# Remodelling a Nanobody Interface on a Tail Assembly Chaperone

## The target site and the starting design

The most distinctive residue of this site is a proline near the end of a target helix, where the chain is about to turn into a loop. The binder meets it twice over, through side chains lying against its ring and through hydrogen bonds between the two backbones. The target is a tail assembly chaperone from Azospirillaceae, possibly a single domain of it. The structures and the changes in binding described here were all computed; none was measured.

Target sequence: MGANVVIGGTDYPVPPMNFAALKAAWADIKGLPMLTDPVDQASAGIRIVAAALKSTAPDLTAEAIEQKLAATEFPALVSAVVGILRESGLIPTGEPIPQAGSSMTSTT

Starting nanobody sequence: QVQLQESGGGLVQAGGSLRLSCAASGRTSSIYAMGWFRQAPGKEREFVAAVTWLGGDTYYADSVKGRFTISRDNAKNTVFLQMNSLKPEDTAVYYCAGNRGLTGVGLSSSYDYWGKGTQVTVSS

Predicted structure:
């Protein structure tokens, strides 16, 4: 399953980041943990999303996303960045798939 | 959900060392950062250190830099806090916390899961 982000009420699929996207967004990605203000988090998230979308939706630049993104969409965009990083292999994948005879051994 | 269990607290003389452990169990695949916070009596809970699953980067409060080291066991969902050169002002209950996001690692409000805490007492 791929990552998605909602911008201005529209849902956009986000491909896994290639090296060009990672290189372009690397400073924002590494700075994420230090960001405490929601606007700063959204601003970094917007740049990461724009870098990830460059190959499939190049008109969705960071500036274009800033103009379209509703304030109510900030938290979901920041959460979508985690999904983008996971689908790009930068952080661990989600929950293990349960197996017959082994359920409840590795998860809550 | 996720259960966090601290261990390793106790009484130690000033200048001594102590190593805290935090074991995470349950649906731990949703945790992307873990941190340590502490609370002395009559004070607000304060950030001590954090580590993220993004490259294993670490973060420290200024008051503990150079004395404390946070680390993660890659094979387990366990985080450690090595505390060296301990001072009486380090006396507090130390809490382990888990963050489902990657942002705001120095803010307690960013953390979704909390341990019960372990007492660290540093005598003069």
């Amino acid at each position: 399953m791929g990552a998605n982000v909602v911008i201005g009420g529209t849902d956009y699929p986000v491909p896994p980041m290639n090296f060009a996207a990672l290189k372009a967004a690397w400073a924002d990605i590494k700075g994420l943990p230090m960001l405490t203000d929601p606007v700063d988090q959204a601003s970094a998230g917007i740049r990461i999303v724009a870098a990830a979308l460059k190959s499939t939706a190049p008109d969705l630049t960071a500036e274009a996303i800033e103009q379209k993104l509703a304030a109510t969409e900030f938290p979901a965009l920041v959460s979508a960045v985690v999904g983008i990083l996971r689908e790009s292999g930068l952080i661990p994948t989600g929950e293990p798939i349960p197996q017959a005879g082994s359920s409840m051994t590795s998860t809550t | 959900q996720v259960q966090l269990q601290e261990s390793g607290g106790g009484l130690v003389q000033a200048g001594g060392s102590l190593r805290l452990s935090c074991a995470a169990s349950g649906r731990t695949s949703s945790i992307y950062a873990m941190g340590w916070f502490r609370q002395a009596p009559g004070k607000e809970r304060e950030f001590v250190a954090a580590v993220t699953w993004l490259g294993g980067d670490t973060y420290y409060a200024d008051s503990v830099k150079g004395r404390f080291t946070i680390s993660r066991d890659n094979a387990k969902n366990t985080v450690f806090l090595q505390m060296n050169s301990l001072k009486p002002e380090d006396t507090a209950v130390y809490y382990c916390a888990g963050n489902r996001g990657l942002t705001g690692v120095g803010l307690s409000s960013s953390y979704d899961y909390w341990g019960k805490g372990t007492q660290v007492t540093v005598s003069s």

Residues are numbered sequentially along each chain. The proline is Pro33 of the target. Around it lie Ile29, Leu32, Met34, Val82, Leu85, Leu90 and Ile91, a largely greasy surface with a few polar or charged residues, notably Lys30, Gln41 and Arg86.

In the starting model, three binder loops covered this surface. From CDR1, Tyr32 lay against Val82 and Ile91 and hydrogen-bonded to Arg86. From CDR2, Thr52 and Tyr59 met Pro33, Trp53 met Pro92, Leu54 sat among Ile29, Leu90 and Ile91, and Asp57 formed a salt bridge with Lys30. From CDR3, Leu102 touched Ile91, Thr103 engaged Leu32 and Gln41, Val105 packed against Pro33, and Leu107 reached Thr36. The backbones of Gly104 and Val105 paired with that of the target. Each round below made one edit to the running best, which at the outset was this starting design.

## G104R in CDR3

Gly104 had no side chain to offer; its backbone hydrogen-bonded with the backbones of Pro33 and Leu35. The edit put a long, positively charged arginine there. The variant was predicted to bind far worse, and the starting design remained the running best. The model gave no reliable placement for Arg104, so its new contacts cannot be described. The likely problem was bulk, introduced where the two chains ran close together.

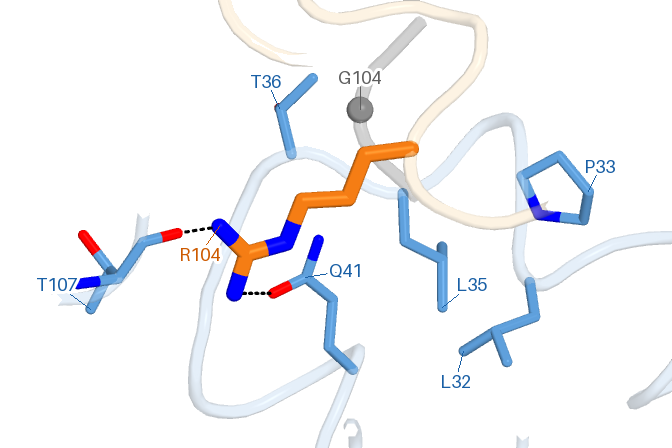
Close-up of G104R, with the old side chain in gray, the new one in orange and target residues including Leu32, Pro33, Leu35 and Gln41 in blue. Throughout, dashed lines are the polar contacts of just the one model drawn; the discussion ignores those that don't recur across predictions.

## T103L in CDR3

Thr103, next to that glycine, packed against Leu32 and Gln41 and also hydrogen-bonded to Gln41. Leucine is larger and cannot form a side-chain hydrogen bond. Computed binding went down, and the edit was dropped. Leu103 could not be placed with confidence, but the loss of a polar partner for Gln41 may have contributed.

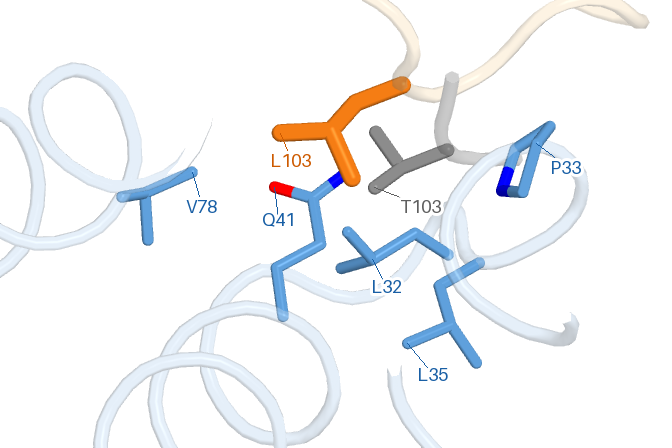
Close-up of T103L, with target residues Leu32, Pro33, Leu35, Gln41 and Val78.

## T103Q in CDR3

At the same position of the starting design, threonine was next exchanged for glutamine, which is longer but still polar. Here the edit scored level with the running best, so it was not carried forward. Gln103 kept the packing on Leu32 and Gln41 and added Val78, while the hydrogen bond to Gln41 was no longer seen. The binder shifted, and Tyr32 gained a hydrogen bond to the backbone of Pro92. Retained contact with Gln41 probably helped to offset the lost bond.

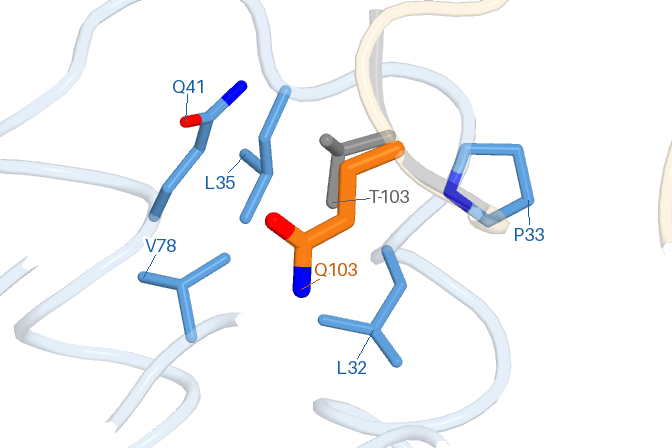
Close-up of T103Q, with target residues Leu32, Pro33, Leu35, Gln41 and Val78.

## Y59H in CDR2

Tyr59, at the far end of CDR2, lay against Pro33 and Met34. Histidine keeps an aromatic ring but is smaller and more polar. This variant was predicted to bind better, and it became the running best. His59 touched Met34 alone, so the gain did not come from more contact at the edited position. Instead the pose moved: Trp53 now reached Ile29, Leu32 and Pro33, while Tyr32 let go of Val82 and Leu54 of Ile29. A plausible reading is that the smaller ring let Trp53 settle deeper into the greasy surface.

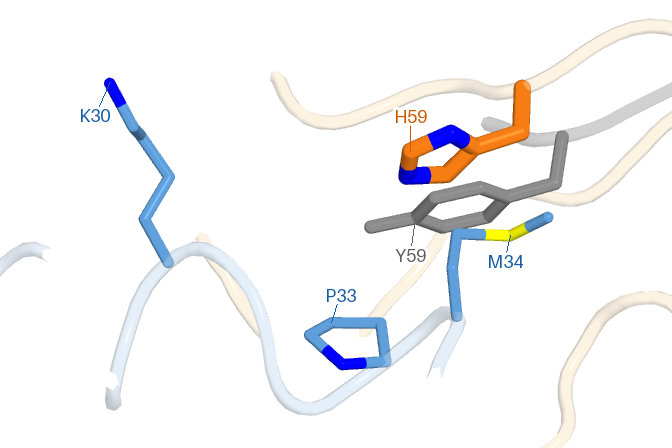
Close-up of Y59H, with target residues Lys30, Pro33 and Met34.

## T103N in CDR3

With His59 in place, Thr103 still packed on Leu32 and Gln41 and hydrogen-bonded to the latter. Asparagine is polar too, but carries an amide in place of threonine's hydroxyl and methyl groups. The edit was predicted to weaken binding by a large margin, and His59 alone was kept. Asn103 touched only Leu32. Elsewhere Trp53 gave up Ile29 and Leu32 for Pro92, and Tyr32 lost its hydrogen bond to Arg86 while regaining Val82; Leu54 returned to Ile29. Polarity by itself was evidently not enough, and the loss of Gln41 is the likeliest local cause.

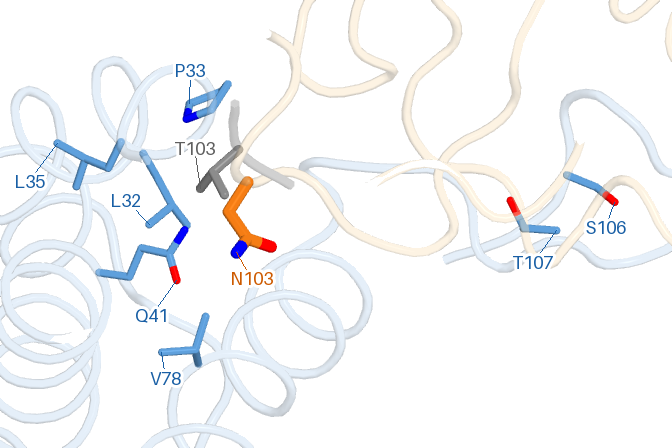
Close-up of T103N, with target residues including Leu32, Pro33, Gln41, Ser106 and Thr107.

## R100N in CDR3

Arg100 stood near the start of CDR3, at the rim, with no more than a glancing contact to Ala100 of the target. Asparagine shortened it and removed its charge. Computed binding was about the same, and the arginine stayed. Asn100 made no lasting contact with the target, although the pose shifted somewhat. With so little contact to lose, a small effect is unsurprising.

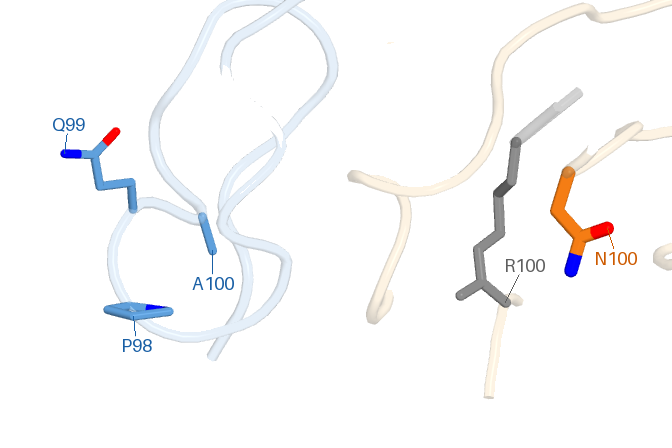
Close-up of R100N, with target residues Pro98, Gln99 and Ala100.

## G104D in CDR3

Gly104 still paired through its backbone with Pro33 and Leu35. This edit gave it a short, negatively charged side chain. The variant was predicted to destabilize the complex severely, and glycine was retained. Asp104 had no dependable position in the model. Since arginine, of opposite charge, had also fared far worse here, the presence of a side chain is a likelier culprit than the sign of its charge.

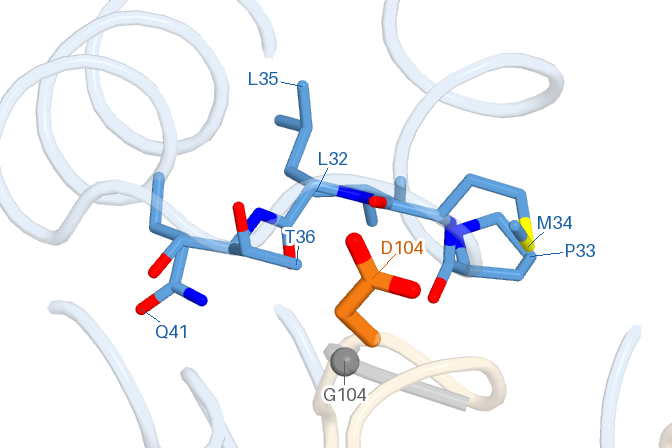
Close-up of G104D, the variant laid onto the earlier design's pose, with target residues including Leu32, Pro33, Leu35 and Gln41.

## T103L beside His59

The leucine edit was then made in the His59 design, where Thr103 kept its packing on Leu32 and Gln41 and its hydrogen bond to Gln41. It scored far below the running best, which therefore stood. This time the side chain could be placed: Leu103 held Leu32 but not Gln41. Trp53 also withdrew from Ile29, Leu32 and Pro33 towards Pro92, while Tyr32 regained Val82 and Leu54 regained Ile29. As with asparagine, losing Gln41 and the new seat of Trp53 together plausibly accounts for the drop.

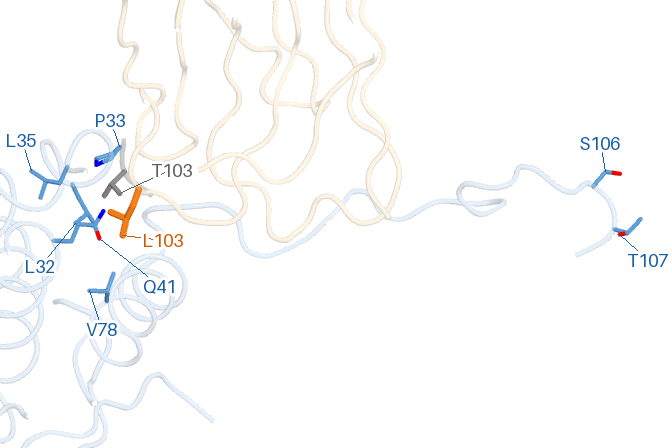
Close-up of T103L in the His59 design, with target residues including Leu32, Pro33, Gln41, Ser106 and Thr107.

## W53L in CDR2

Trp53 had become a broad anchor in the running best, spread over Ile29, Leu32, Pro33, Leu85 and Ile91. Leucine is also greasy but much smaller, and it has no aromatic ring. The edit was predicted to bind far worse, and the tryptophan was kept. No trustworthy pose emerged for Leu53. The likely reason is size: leucine cannot cover so wide a surface.

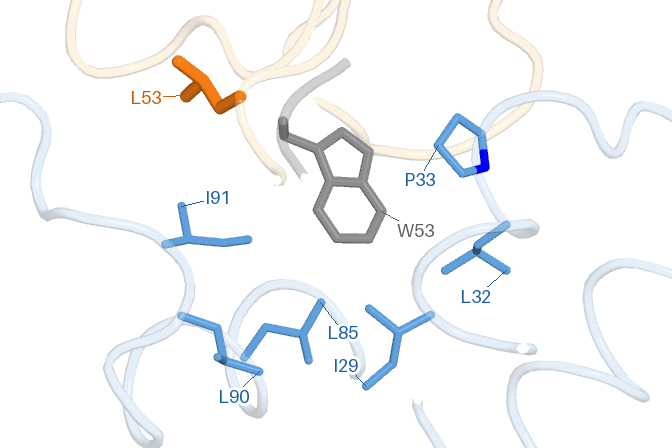
Close-up of W53L, with target residues Ile29, Leu32, Pro33, Leu85, Leu90 and Ile91.

## T103A in CDR3

Alanine at position 103 removed the hydroxyl group that let threonine hydrogen-bond to Gln41, and left a side chain with just one methyl. Computed binding hardly changed, and threonine remained in the running best. Ala103 still packed on Leu32 and Gln41, added Met104 of the target, and paired with Met104 backbone to backbone. The hydrogen bond to Gln41 thus seemed dispensable as long as the residue stayed packed against it.

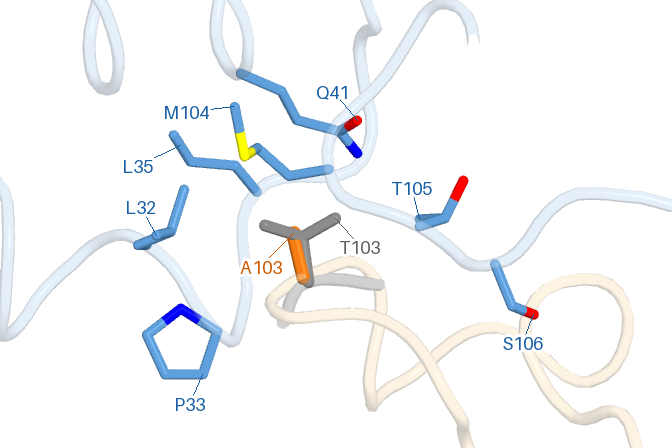
Close-up of T103A, with target residues including Leu32, Gln41, Met104 and Ser106.

## L102E in CDR3

Leu102 of the His59 design pointed into a greasy patch formed by Val82 and Leu85. Glutamate is of roughly similar length but carries a negative charge. Predicted binding fell steeply, and the edit was rejected. Glu102 had no confident placement. Burying a charge against aliphatic side chains is costly, which probably explains the loss.

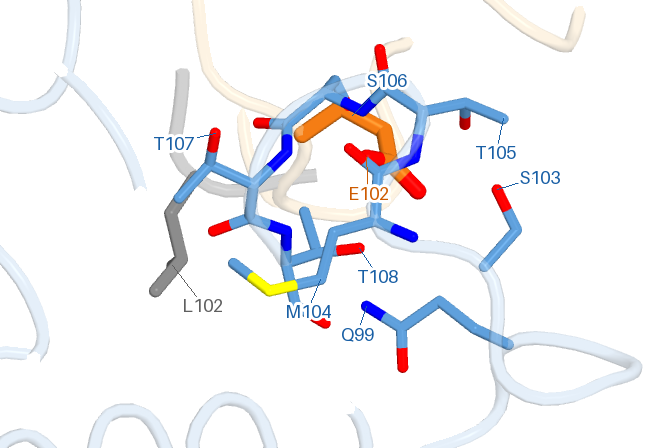
Close-up of L102E, the variant laid onto the earlier design's pose, with target residues including Gln99, Met104, Ser106 and Thr108.

## S30D in CDR1

Ser30 lay in CDR1 and had no steady contact with the target. Aspartate added a negative charge. The variant scored level with the running best, and serine was kept. Asp30 found no lasting partner either, though the pose shifted. A side chain facing mostly away from the target would be expected to matter little.

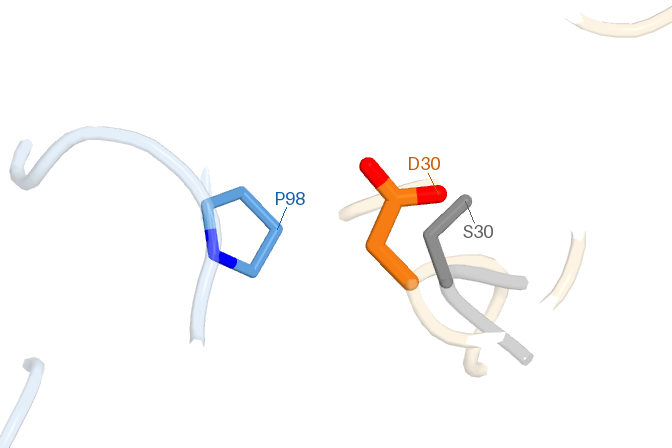
Close-up of S30D, with target residue Pro98.

## L102G in CDR3

Here the same leucine, packed on Val82 and Leu85, was cut back to glycine. The complex was predicted to be far less stable, so Leu102 stayed. Gly102 made only faint contact with Leu32, Pro33 and Val82. Trp53 slid from Ile29 and Leu32 to Pro92, and Tyr32 exchanged its hydrogen bond to Arg86 for packing on Pro33; Leu54 gained Leu90. The simplest inference is that the patch needs a greasy side chain to fill it.

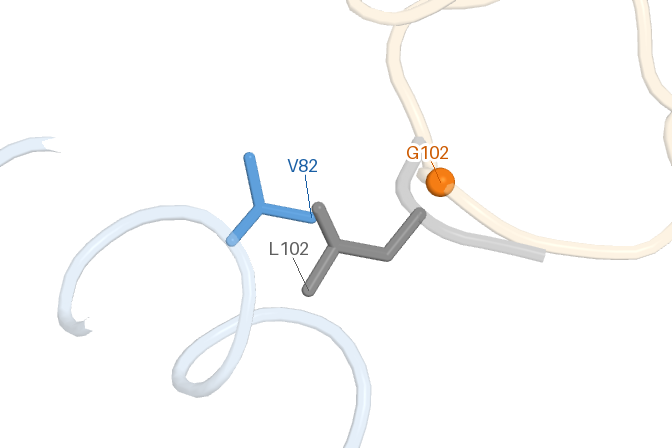
Close-up of L102G, the old binder laid onto the new pose, with target residue Val82.

## V105A in CDR3

Val105 packed on Pro33 and Met34, and its backbone hydrogen-bonded with that of Pro33. Alanine trimmed the side chain while leaving the backbone free to pair. The edit was predicted to strengthen binding, and it joined His59 in the running best. Ala105 kept the backbone hydrogen bond but lost the side-chain packing, and the pose shifted. The listed contacts do not show where the gain arose; a smaller side chain may simply have allowed a closer fit.

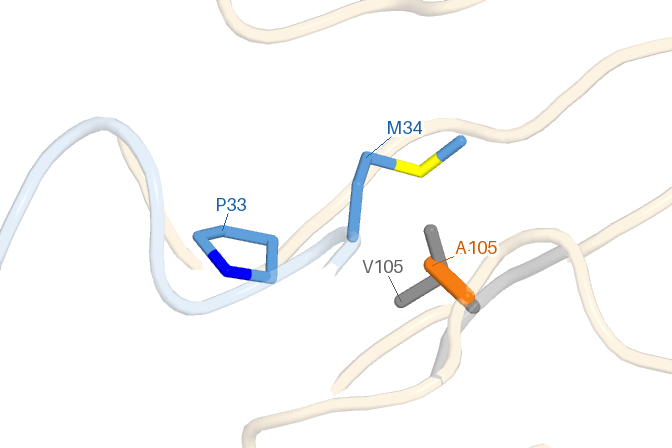
Close-up of V105A, with target residues Pro33 and Met34.

## R100Y in CDR3

In the design now carrying His59 and Ala105, Arg100 made no steady contact. Tyrosine offered a large aromatic ring instead of a charge. Computed binding went down, and arginine was retained. Tyr100 only grazed Pro98 and Ser106. Such weak contacts do not explain the loss, though a bulky ring at the rim may have been poorly accommodated.

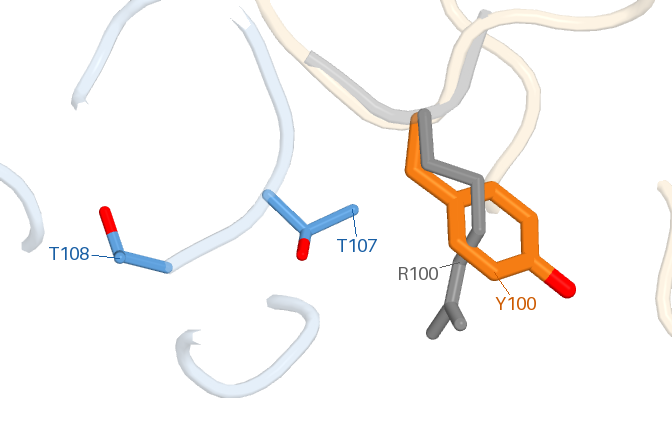
Close-up of R100Y, with target residues Thr107 and Thr108.

## L54R in CDR2

Leu54 now packed on Trp26 and Lys30. Arginine replaced its compact greasy side chain with a long, positively charged one. The variant was predicted to bind far worse and was set aside. Arg54 left both residues for Pro92, and the pose shifted, with Ala105 gaining contact with Pro33. Repulsion between arginine and the like-charged Lys30 is a probable cause.

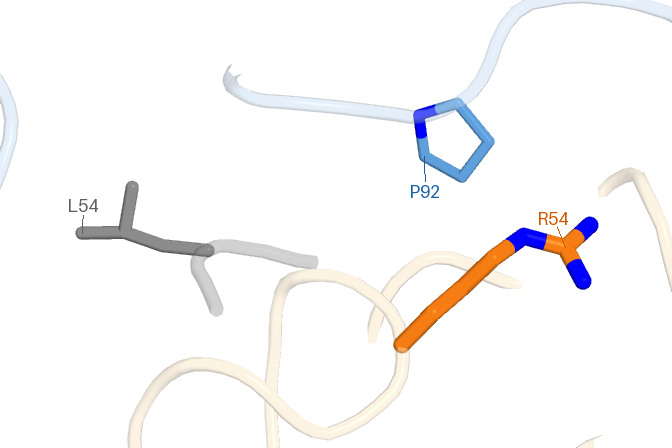
Close-up of L54R, the old binder laid onto the new pose, with target residue Pro92.

## S110G in CDR3

Ser110, late in CDR3, brushed Ser106 of the target. Glycine removed its side chain altogether. This was predicted to weaken binding, and serine stayed. Gly110 had no steady contact. The lost touch was too slight to explain the result by itself; glycine's added flexibility in the loop may have played a part.

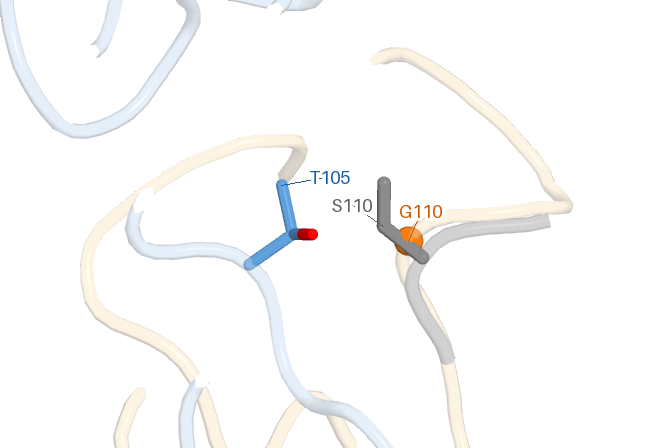
Close-up of S110G, with target residue Thr105.

## T52N in CDR2

Thr52 packed on Pro33, as it had from the beginning. Asparagine replaced its methyl and hydroxyl groups with a larger amide. The edit scored far below the running best and was not adopted. Asn52 still touched Pro33, but the pose shifted and Leu102 lost its packing on Leu32. The more polar side chain perhaps suited the proline less well, although the contacts only partly account for so large a drop.

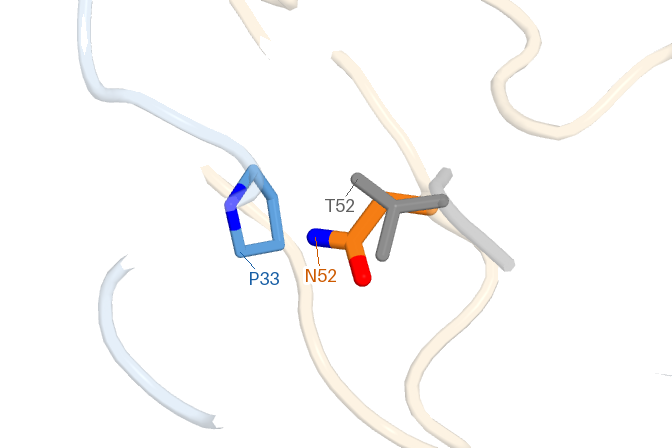
Close-up of T52N, with target residue Pro33.

## R100Q in CDR3

Glutamine at position 100 kept some length and polarity but gave up arginine's charge. Arg100 had no steady contact beforehand. Computed binding was essentially unchanged, and the running best stood. Gln100 made no steady contact either, despite a shift in pose. The charge of Arg100 therefore appeared to contribute little.

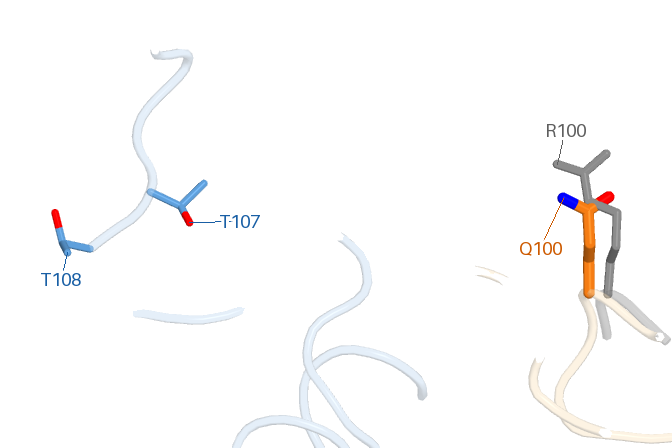
Close-up of R100Q, with target residues Thr107 and Thr108.

## The final design

The best design overall carried two edits, Y59H and V105A, and was predicted to bind far better than the starting nanobody. Its modelled interface was of moderate confidence.

Final nanobody sequence: QVQLQESGGGLVQAGGSLRLSCAASGRTSSIYAMGWFRQAPGKEREFVAAVTWLGGDTHYADSVKGRFTISRDNAKNTVFLQMNSLKPEDTAVYYCAGNRGLTGAGLSSSYDYWGKGTQVTVSS

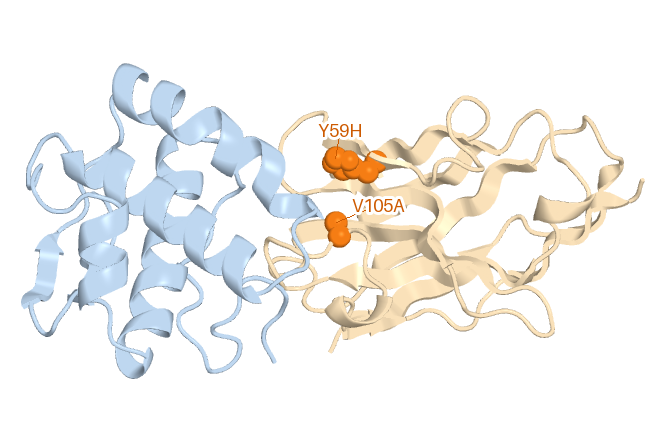
The whole final complex, with the target in pale blue, the binder in pale orange and the side chains that differ from the start as orange spheres.

## What this target wants from a binder

The predictions favored a broad greasy contact framed by close backbone pairing. Trp53 carried the centre, covering Ile29, Leu32, Pro33, Leu85, Leu90 and Ile91 in the final model; a large aromatic side chain suited it, and leucine was not an adequate substitute. Leu102 filled the neighbouring patch of Leu32, Val82 and Leu85, where both a charge and an empty space were predicted to be costly. Leu54, beside Trp26 and Lys30, was best left uncharged and greasy, at least as against arginine.

Where the binder's backbone ran along Pro33 and Leu35, small residues were favored. Position 104 called for glycine, since side chains of either charge fared far worse, and alanine was preferred to valine at position 105. Thr52 was better than asparagine against Pro33, for reasons only partly visible. At position 59, histidine was preferred to tyrosine, perhaps because of the room it gave Trp53.

Position 103 needed a side chain that stayed against Gln41. Threonine, glutamine and alanine did so and scored alike, whereas asparagine and, in the one case where it could be placed, leucine lost that contact and scored lower. Positions 30 and 100 tolerated polar changes, though tyrosine at 100 was unfavorable, and Ser110 was better kept than cut to glycine. The contacts of Leu107 with Thr36 and of Tyr32 with Ile91 were present in the final model but were never tested by an edit, so their importance remains open.